The target was the polysaccharide lyase beta-sandwich domain-containing protein from Streptobacillus moniliformis.

Target sequence, possibly a single domain of the protein: MKRLDNVAHIIKKDNILAINSWKSDKLYFDGIEINNEISLIRKVNGTNVSLTIADPNHRLSEAKIVLDGYYTSKDLPVINKNNKTIITFKLDKNGMSKTINLIKK

Starting nanobody (VHH), numbered sequentially like the target: QVQLVESGGGLVQPGGSLRLSCAASRSISSFFQMGWYRQAPGKERESVASHLSDGGTKYADSVKGRFTISRDNAKNTVYLQMNSLKPEDTAVYYCTTLSFSGEGFSWGQGTQVTVSS

The predicted pose of the binder on its target:
């Protein structure tokens, strides 16, 4: 379990990575870049990857996540460019979390 | 799925104290995060306090030094001790969890806190 100053709380255990970001600037860890104050859980099972993202304060109209490498998704369009995958999506006003299912290429 | 039930709200004068409780329908020892947020009439919800599985805590600046989050794993309960209450603390307070399962966040029904002379 690890903390990064007053920027984020990060727990990585087995196939699960959990990040609670308290900074609106970019935060990069373990192949994920986020630029919002959000909570994120990544689960990896082979090439199947899920991201669960929450913003309980509803401070965001949308979130942007950048992953190292190329992924596809059945849930929403993603942009593959320069060995990165860019995901932008809107957060539901009542939604506490949204799960995005990805497949790593 | 997790059911969360908040209690302990009420009417209190400025300077007073309240302790909110959040009972979970299953073991909280494996949750990544449990927390409290609040929503005042006509305002957006805001995070108040959070408690992580590693024991770490975070507080909104507006409540630091006055509110304390804690948990009792044996009772599957999270607490919010609120001291030195101010009228601006008036809101519905909601308990939340973020589990390592695929459920994401879960929310309670809320408990009303009113701070008024």

All structures and binding outcomes described here were computed predictions, not measurements.

## Candidate 1: position 98

Introduced into the binder, valine in place of Leu98 gave a predicted affinity below that of the starting design, which served as the reference. Leu98, in CDR3, had packed against target Ile41, whereas the variant could not be placed on the target with confidence. Valine is one carbon shorter and branches nearer the backbone, so it may have reached this hydrophobic partner less well. The change was dropped.

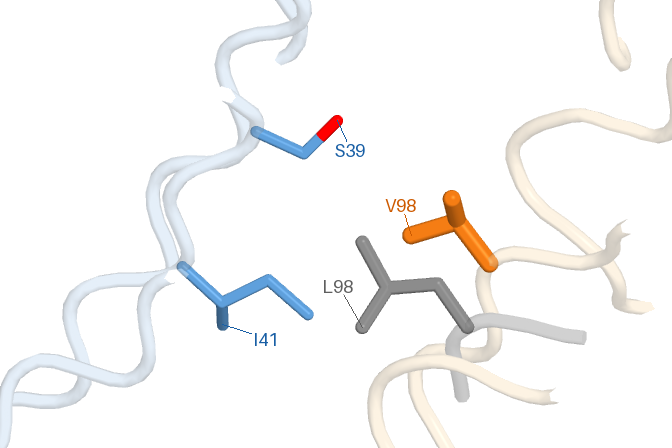
Valine (orange) in place of binder Leu98 (gray), with target Ser39 and Ile41 (blue). Here and below, any dashes link polar atoms that lie close in one sampled model; the text follows the consensus of the predictions, so the two can differ.

## Candidate 2: position 56

For serine in place of Gly56, the model expected binding to fall. This CDR2 glycine had only grazed target Arg3, and so slight a contact did not explain why the variant lacked a reliable pose. Glycine permits backbone angles that other residues disfavor, which the loop may have needed. Gly56 was retained.

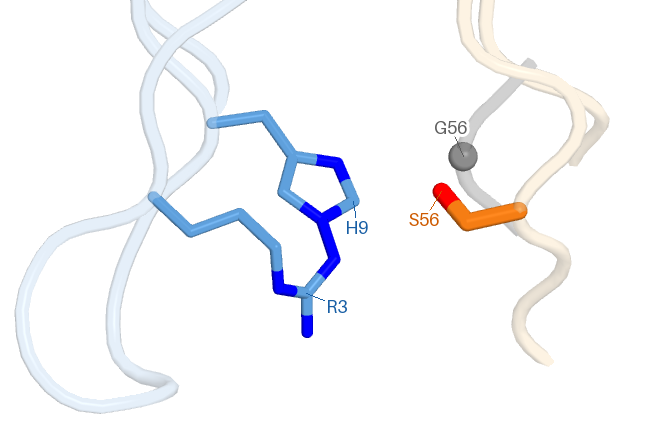
Serine in place of binder Gly56, with target Arg3 and His9.

## Candidate 3: positions 53 and 101

Against the reference, lysine in place of Ser53 with threonine in place of Ser101 lost on predicted binding. Both serines had been peripheral, Ser53 of CDR2 brushing target Ile11 and Ser101 of CDR3 brushing target Lys43. No dependable complex emerged. A long, charged lysine might have been awkward beside an isoleucine, but the two changes were not separated, and neither was kept.

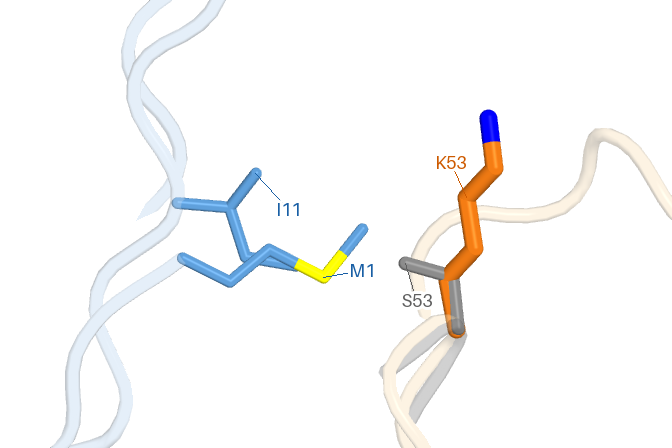
Lysine in place of binder Ser53, overlaid on the reference pose, with target Met1 and Ile11.

## Candidate 4: positions 32, 96 and 102

Leucine in place of Phe32, proline in place of Thr96 and alanine in place of Gly102 together lowered the predicted affinity. Phe32, in CDR1, had covered target Ile11, Ala18, Ile19 and Asn20, a largely nonpolar patch suited to a broad ring. In CDR3, Thr96 had no consistent partner and Gly102 lay at the fringe of target Lys43. The variant's placement was uncertain. Reduced packing or a more constrained CDR3 backbone could each have been responsible, and the set was discarded.

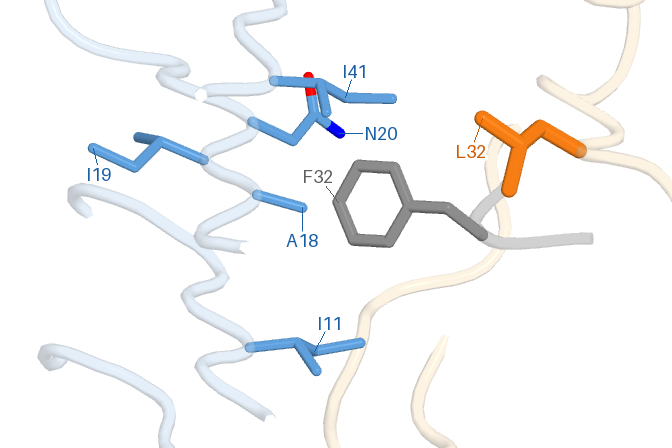
Leucine in place of binder Phe32, overlaid on the reference pose, with target Ile11, Ala18, Ile19, Asn20 and Ile41.

## Candidate 5: positions 53 and 54

For alanine in place of Ser53 with lysine in place of Asp54, binding was expected to weaken. Ser53 had made only marginal contact with target Ile11, but its CDR2 neighbor Asp54 had formed a salt bridge with target Arg3. Lysine reversed that charge, and repulsion was a plausible, though not isolated, cause of the failure to dock convincingly. The reference was unchanged.

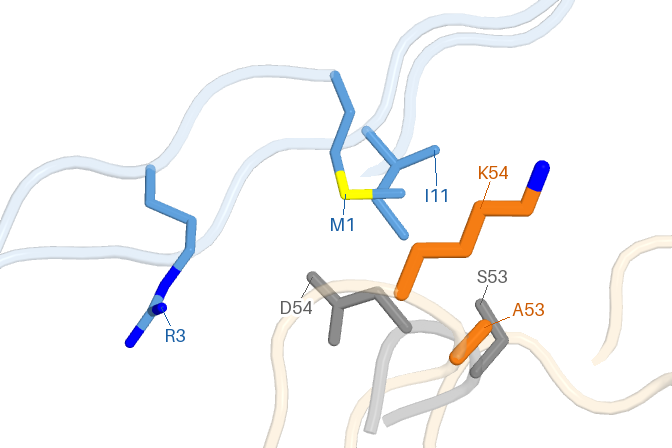
Lysine in place of binder Asp54 and alanine in place of Ser53, with target Met1, Arg3 and Ile11.

## Candidate 6: positions 98, 100 and 105

Compared with the reference, a CDR3 carrying aspartate in place of Leu98, isoleucine in place of Phe100 and leucine in place of Phe105 was predicted to bind less well. Leu98 had rested on target Ile41. Phe100 had packed against target Ile16 and made a backbone hydrogen bond to target Lys43. Phe105 had spanned target Ser39, Ala54, Pro56 and Met96, with its backbone bonded to target Ser97. The variant had no trustworthy pose and was rejected. Burying a charge against Ile41 would be costly, although the loss could not be assigned to one change.

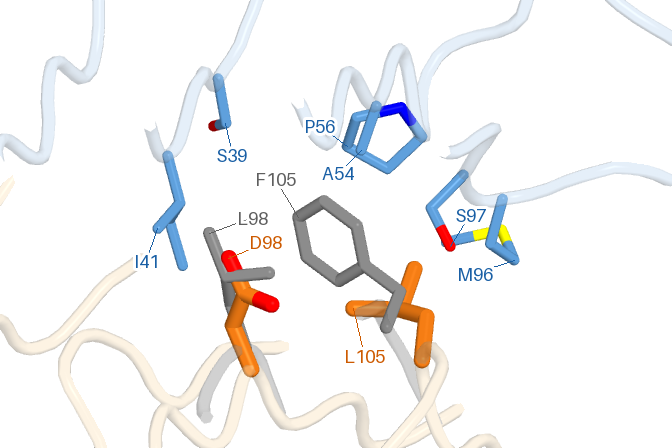
Leucine in place of binder Phe105 and aspartate in place of Leu98, overlaid on the reference pose, with target Ser39, Ile41, Ala54, Pro56, Met96 and Ser97.

## Candidate 7: positions 58 and 105

Introduced together, tyrosine in place of Lys58 and leucine in place of Phe105 compromised the predicted affinity. Lys58, in CDR2, had lain against target Trp22, while Phe105 had occupied the surface around target Ala54, Pro56 and Met96. With no credible complex to inspect, the effects at these two sites could not be distinguished. The pair was not carried forward.

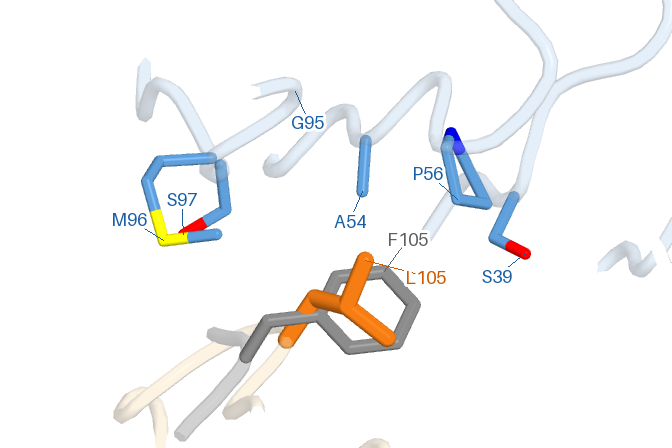
Leucine in place of binder Phe105, with target Ser39, Ala54, Pro56, Gly95, Met96 and Ser97.

## Candidate 8: positions 32, 52 and 98

For tyrosine in place of Phe32 with isoleucine in place of both Leu52 and Leu98, the model expected a decline in binding. The original residues had packed, respectively, on the target patch around Ala18, on target His9 and on target Ile41. Although each change was conservative, no well-defined pose was found. An added hydroxyl on a nonpolar patch, or altered branching at a close contact, might have spoiled the fit. The starting design remained the reference.

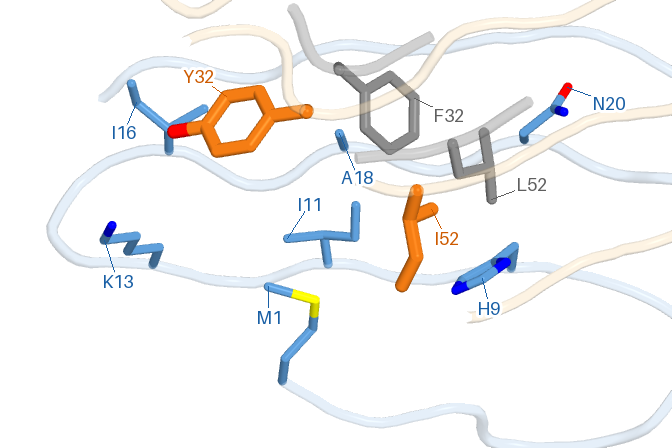
Tyrosine in place of binder Phe32 and isoleucine in place of Leu52, with target Met1, His9, Ile11, Lys13, Ile16, Ala18 and Asn20.

## Candidate 9: positions 54 and 58

Against the reference, leucine in place of Asp54 with arginine in place of Lys58 was predicted to lose on binding. Leucine could not reproduce the salt bridge from Asp54 to target Arg3. Arginine preserved the charge of Lys58 but brought a wider group to the position beside target Trp22. The docking was unreliable and both changes were dropped. As in candidate 5, loss of the acid was a possible cause, again confounded by a second change.

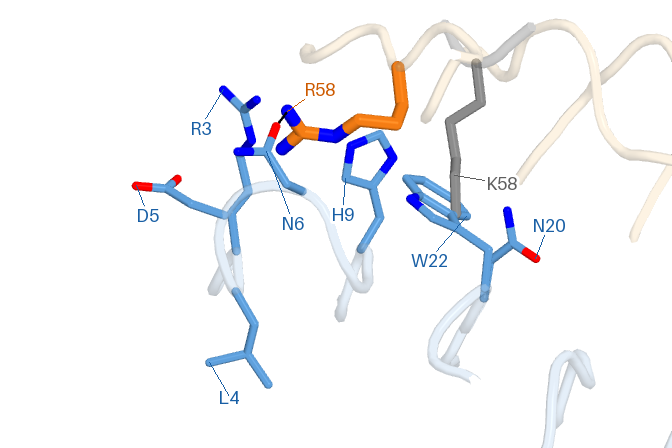
Arginine in place of binder Lys58, with target Arg3, Leu4, Asp5, Asn6, His9, Asn20 and Trp22.

## Candidate 10: position 58

Introduced alone, tyrosine in place of Lys58 gave a poorer predicted affinity. The packing of Lys58 on target Trp22 gave way to an unresolved pose. A flexible, positively charged lysine can lie along a tryptophan ring, and the more rigid, neutral tyrosine appeared to be a poor substitute. This change could therefore have sufficed for the loss in candidate 7. Lys58 stayed.

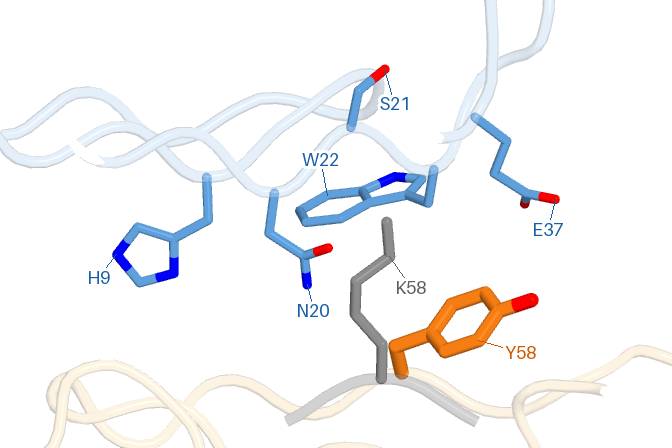
Tyrosine in place of binder Lys58, with target His9, Asn20, Ser21, Trp22 and Glu37.

## Candidate 11: positions 33, 34 and 105

For arginine in place of Gln33, valine in place of Met34 and leucine in place of Phe105, the model expected binding to rise. In CDR1, Gln33 had hydrogen-bonded to target Ser39, whereas Arg33 packed on target Pro56. Neither residue at position 34 made steady contact. Leu105 kept the packing on target Ala54 and the backbone bond to target Ser97, but gave up target Ser39, Pro56 and Met96.

Elsewhere, binder Leu52 gained packing on target Asn20, and the Gly102 backbone formed a hydrogen bond to target Thr52. Binder Phe100 lost its contacts with target Ile16 and Lys43. The interface thus appeared to have reseated, perhaps because the smaller leucine left room for arginine near Pro56. No single change could be credited, and all three entered the new reference.

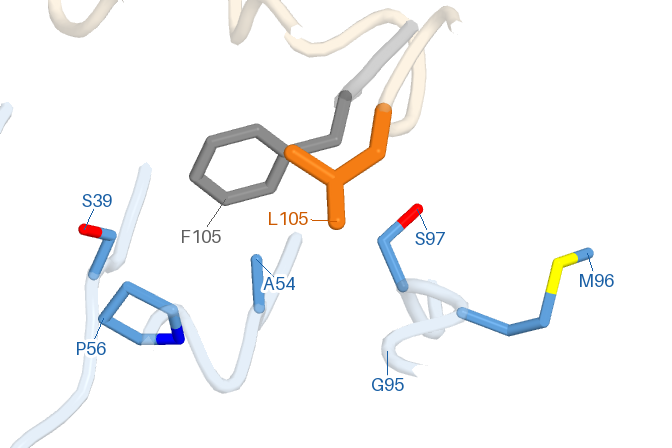
Leucine in place of binder Phe105, with target Ser39, Ala54, Pro56, Gly95, Met96 and Ser97.

## Candidate 12: positions 98 and 101

Against the new reference, valine in place of Leu98 with threonine in place of Ser101 fell short on computed binding. Leu98 had still packed on target Ile41, and the Ser101 backbone had by then acquired a hydrogen bond to target Lys43. The variant could not be positioned reliably and was set aside. The result agreed with candidate 1 in suggesting that valine fitted Ile41 poorly, although threonine may also have contributed.

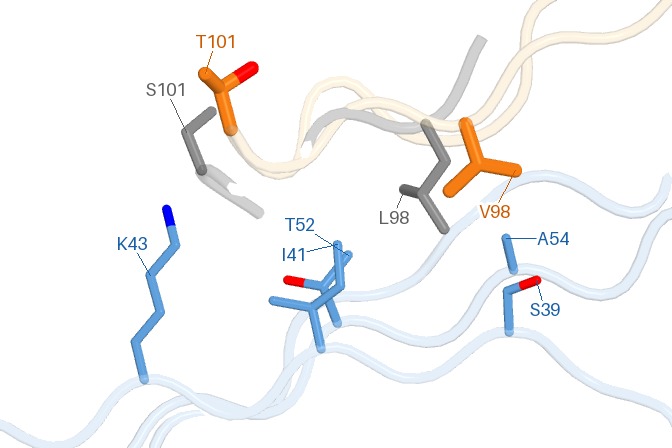
Valine in place of binder Leu98 and threonine in place of Ser101, with target Ser39, Ile41, Lys43, Thr52 and Ala54.

## Candidate 13: positions 52, 53 and 58

Introduced into CDR2, glycine in place of Leu52, alanine in place of Ser53 and tyrosine in place of Lys58 severely compromised the predicted affinity. In the reference, Leu52 packed on target His9, Asn20 and Trp22, Ser53 hydrogen-bonded to target His9, and Lys58 formed a salt bridge with target Glu37. The changes removed the groups responsible for all of these interactions, and no convincing pose remained. Their individual costs were unknown, and the set was rejected.

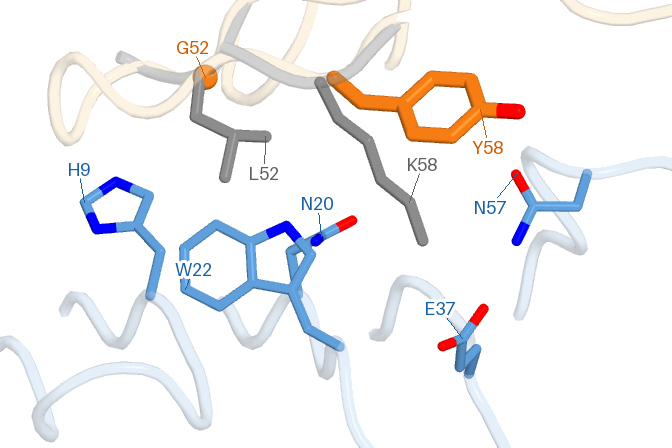
Tyrosine in place of binder Lys58 and glycine in place of Leu52, overlaid on the reference pose, with target His9, Asn20, Trp22, Glu37 and Asn57.

## Candidate 14: positions 52 and 53

For isoleucine in place of Leu52 with alanine in place of Ser53, binding was expected to strengthen. Ile52 kept the packing on target His9 and Asn20, though not on Trp22. Ala53 lacked the serine's hydrogen bond to target His9 and only skimmed target Ile11. These contacts did not explain the gain, which might have reflected a more favorable CDR2 conformation. Both changes were carried forward. Each had earlier appeared in a losing combination, showing how little such combinations reveal about their individual members.

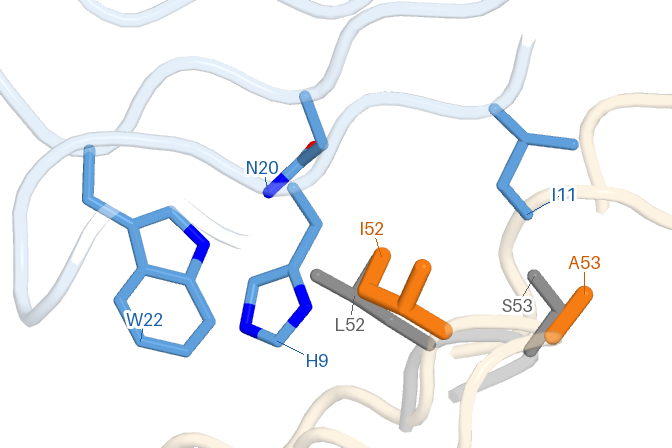
Isoleucine in place of binder Leu52 and alanine in place of Ser53, with target His9, Ile11, Asn20 and Trp22.

## Candidate 15: position 100

Against the reference, serine in place of Phe100 lost on predicted binding by a wide margin. The ring had packed on target Ile11 and Ala18, and without it the complex was poorly defined. A small polar side chain presumably left this hydrophobic surface uncovered. Because the change was made alone, it gave direct support to the importance of Phe100, which was retained.

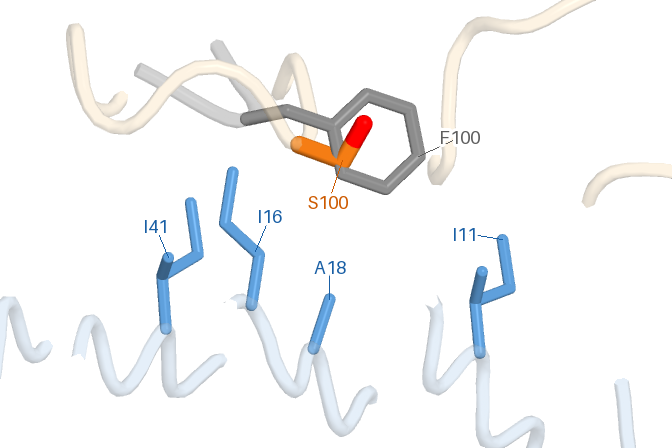
Serine in place of binder Phe100, with target Ile11, Ile16, Ala18 and Ile41.

## Candidate 16: positions 52, 53 and 56

Glycine in place of Ile52, threonine in place of Ala53 and arginine in place of Gly56 together gave a much lower predicted affinity. Ile52 had packed on target His9 and Asn20, while Ala53 and Gly56 had lightly touched target Ile11 and His9, respectively. The variant found no secure placement and was discarded. It shared glycine at position 52 with candidate 13, and the loss of Gly56 with candidate 2, so missing packing and a strained loop were both plausible causes.

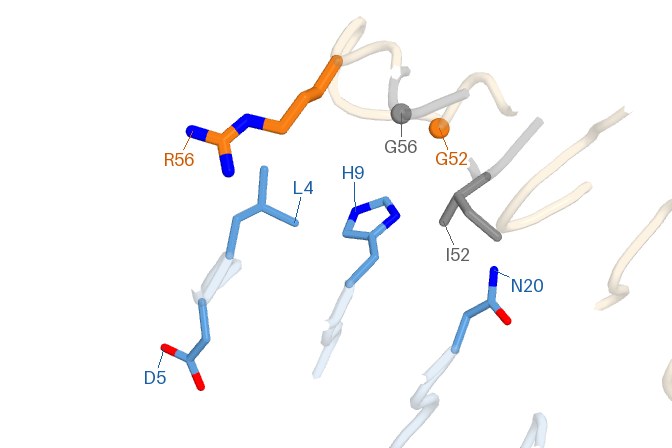
Arginine in place of binder Gly56 and glycine in place of Ile52, with target Leu4, Asp5, His9 and Asn20.

## Candidate 17: position 57

For valine in place of Thr57, the model expected binding to improve. Both residues at this CDR2 position made only glancing contact with target Trp22, but framework Trp107 of the binder gained packing on target Gly95. Valine resembles threonine in shape, with a methyl replacing the hydroxyl. The local contacts offered no explanation, so the benefit may have come indirectly from a small adjustment of the pose. This candidate became the reference.

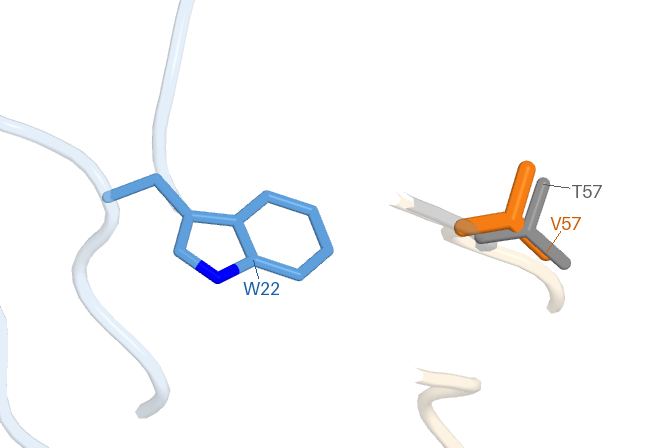
Valine in place of binder Thr57, with target Trp22.

## Candidate 18: position 52

Against the reference, methionine in place of Ile52 was predicted to lose heavily on binding. In this background, Ile52 packed on target His9, Asn20 and Trp22. Met52 kept the first two contacts but not the third, and the salt bridge between binder Lys58 and target Glu37 also disappeared. Since candidate 14 had improved without that Trp22 contact, the broken salt bridge or the flexibility of the unbranched chain seemed the likelier cause. Ile52 was retained.

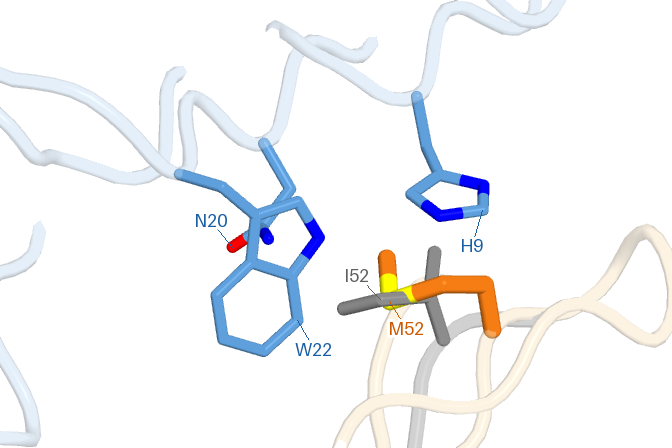
Methionine in place of binder Ile52, with target His9, Asn20 and Trp22.

## Final design

Candidate 17 was the best overall, with predicted binding far above that of the starting design and an interface modelled with moderate confidence. It differed from the start by Arg33, Val34, Ile52, Ala53, Val57 and Leu105.

Final sequence: QVQLVESGGGLVQPGGSLRLSCAASRSISSFFRVGWYRQAPGKERESVASHIADGGVKYADSVKGRFTISRDNAKNTVYLQMNSLKPEDTAVYYCTTLSFSGEGLSWGQGTQVTVSS

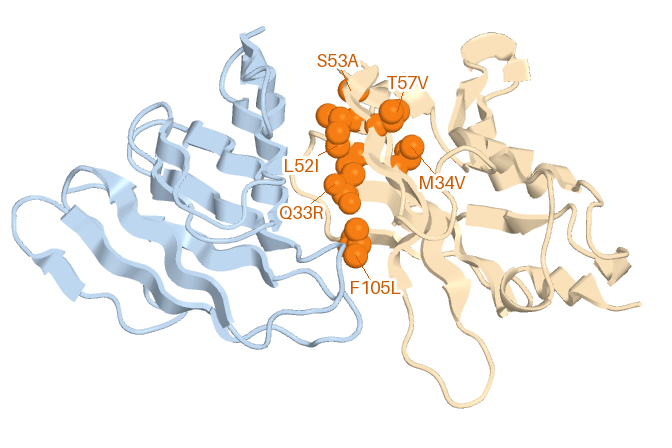
The final complex, with the target in pale blue, the binder in pale orange and the side chains that differ from the start as orange spheres.

## What the predictions favored

The predictions favored hydrophobic cover of the target's strands. Binder Phe32 lay over target Ile11, Ala18, Ile19, Asn20 and Ile41, with Phe100 on Ile11 and Ala18 and Leu98 on Ile41. Single changes supported a large nonpolar side chain at position 100 and leucine over valine at 98, whereas Phe32 was only altered in combinations.

In CDR2, they favored a branched aliphatic residue at 52 against target His9, Asn20 and Trp22, and lysine at 58 to pack on Trp22 and pair with Glu37. Alanine at 53, glycine at 56 and valine at 57 completed the preferred loop. Binder Asp54 ended by hydrogen-bonding to target His9 and packing on Met1, without its initial salt bridge to Arg3.

Binder Arg33, adopted together with Val34 and Leu105, bonded to target Asn20 and packed on Pro56. The backbones of binder Gly102 and Leu105 bonded to target Thr52 and Ser97. Framework Tyr37, Arg45 and Trp107, which were never varied, engaged the target loops at Pro56, His58 and Asn94 to Met96.

On single-change evidence, the predictions disfavored methionine at 52, serine at 56, tyrosine at 58, valine at 98 and serine at 100. Less directly, they argued against glycine at 52, replacing the acid at 54, and placing a charge against target Ile41.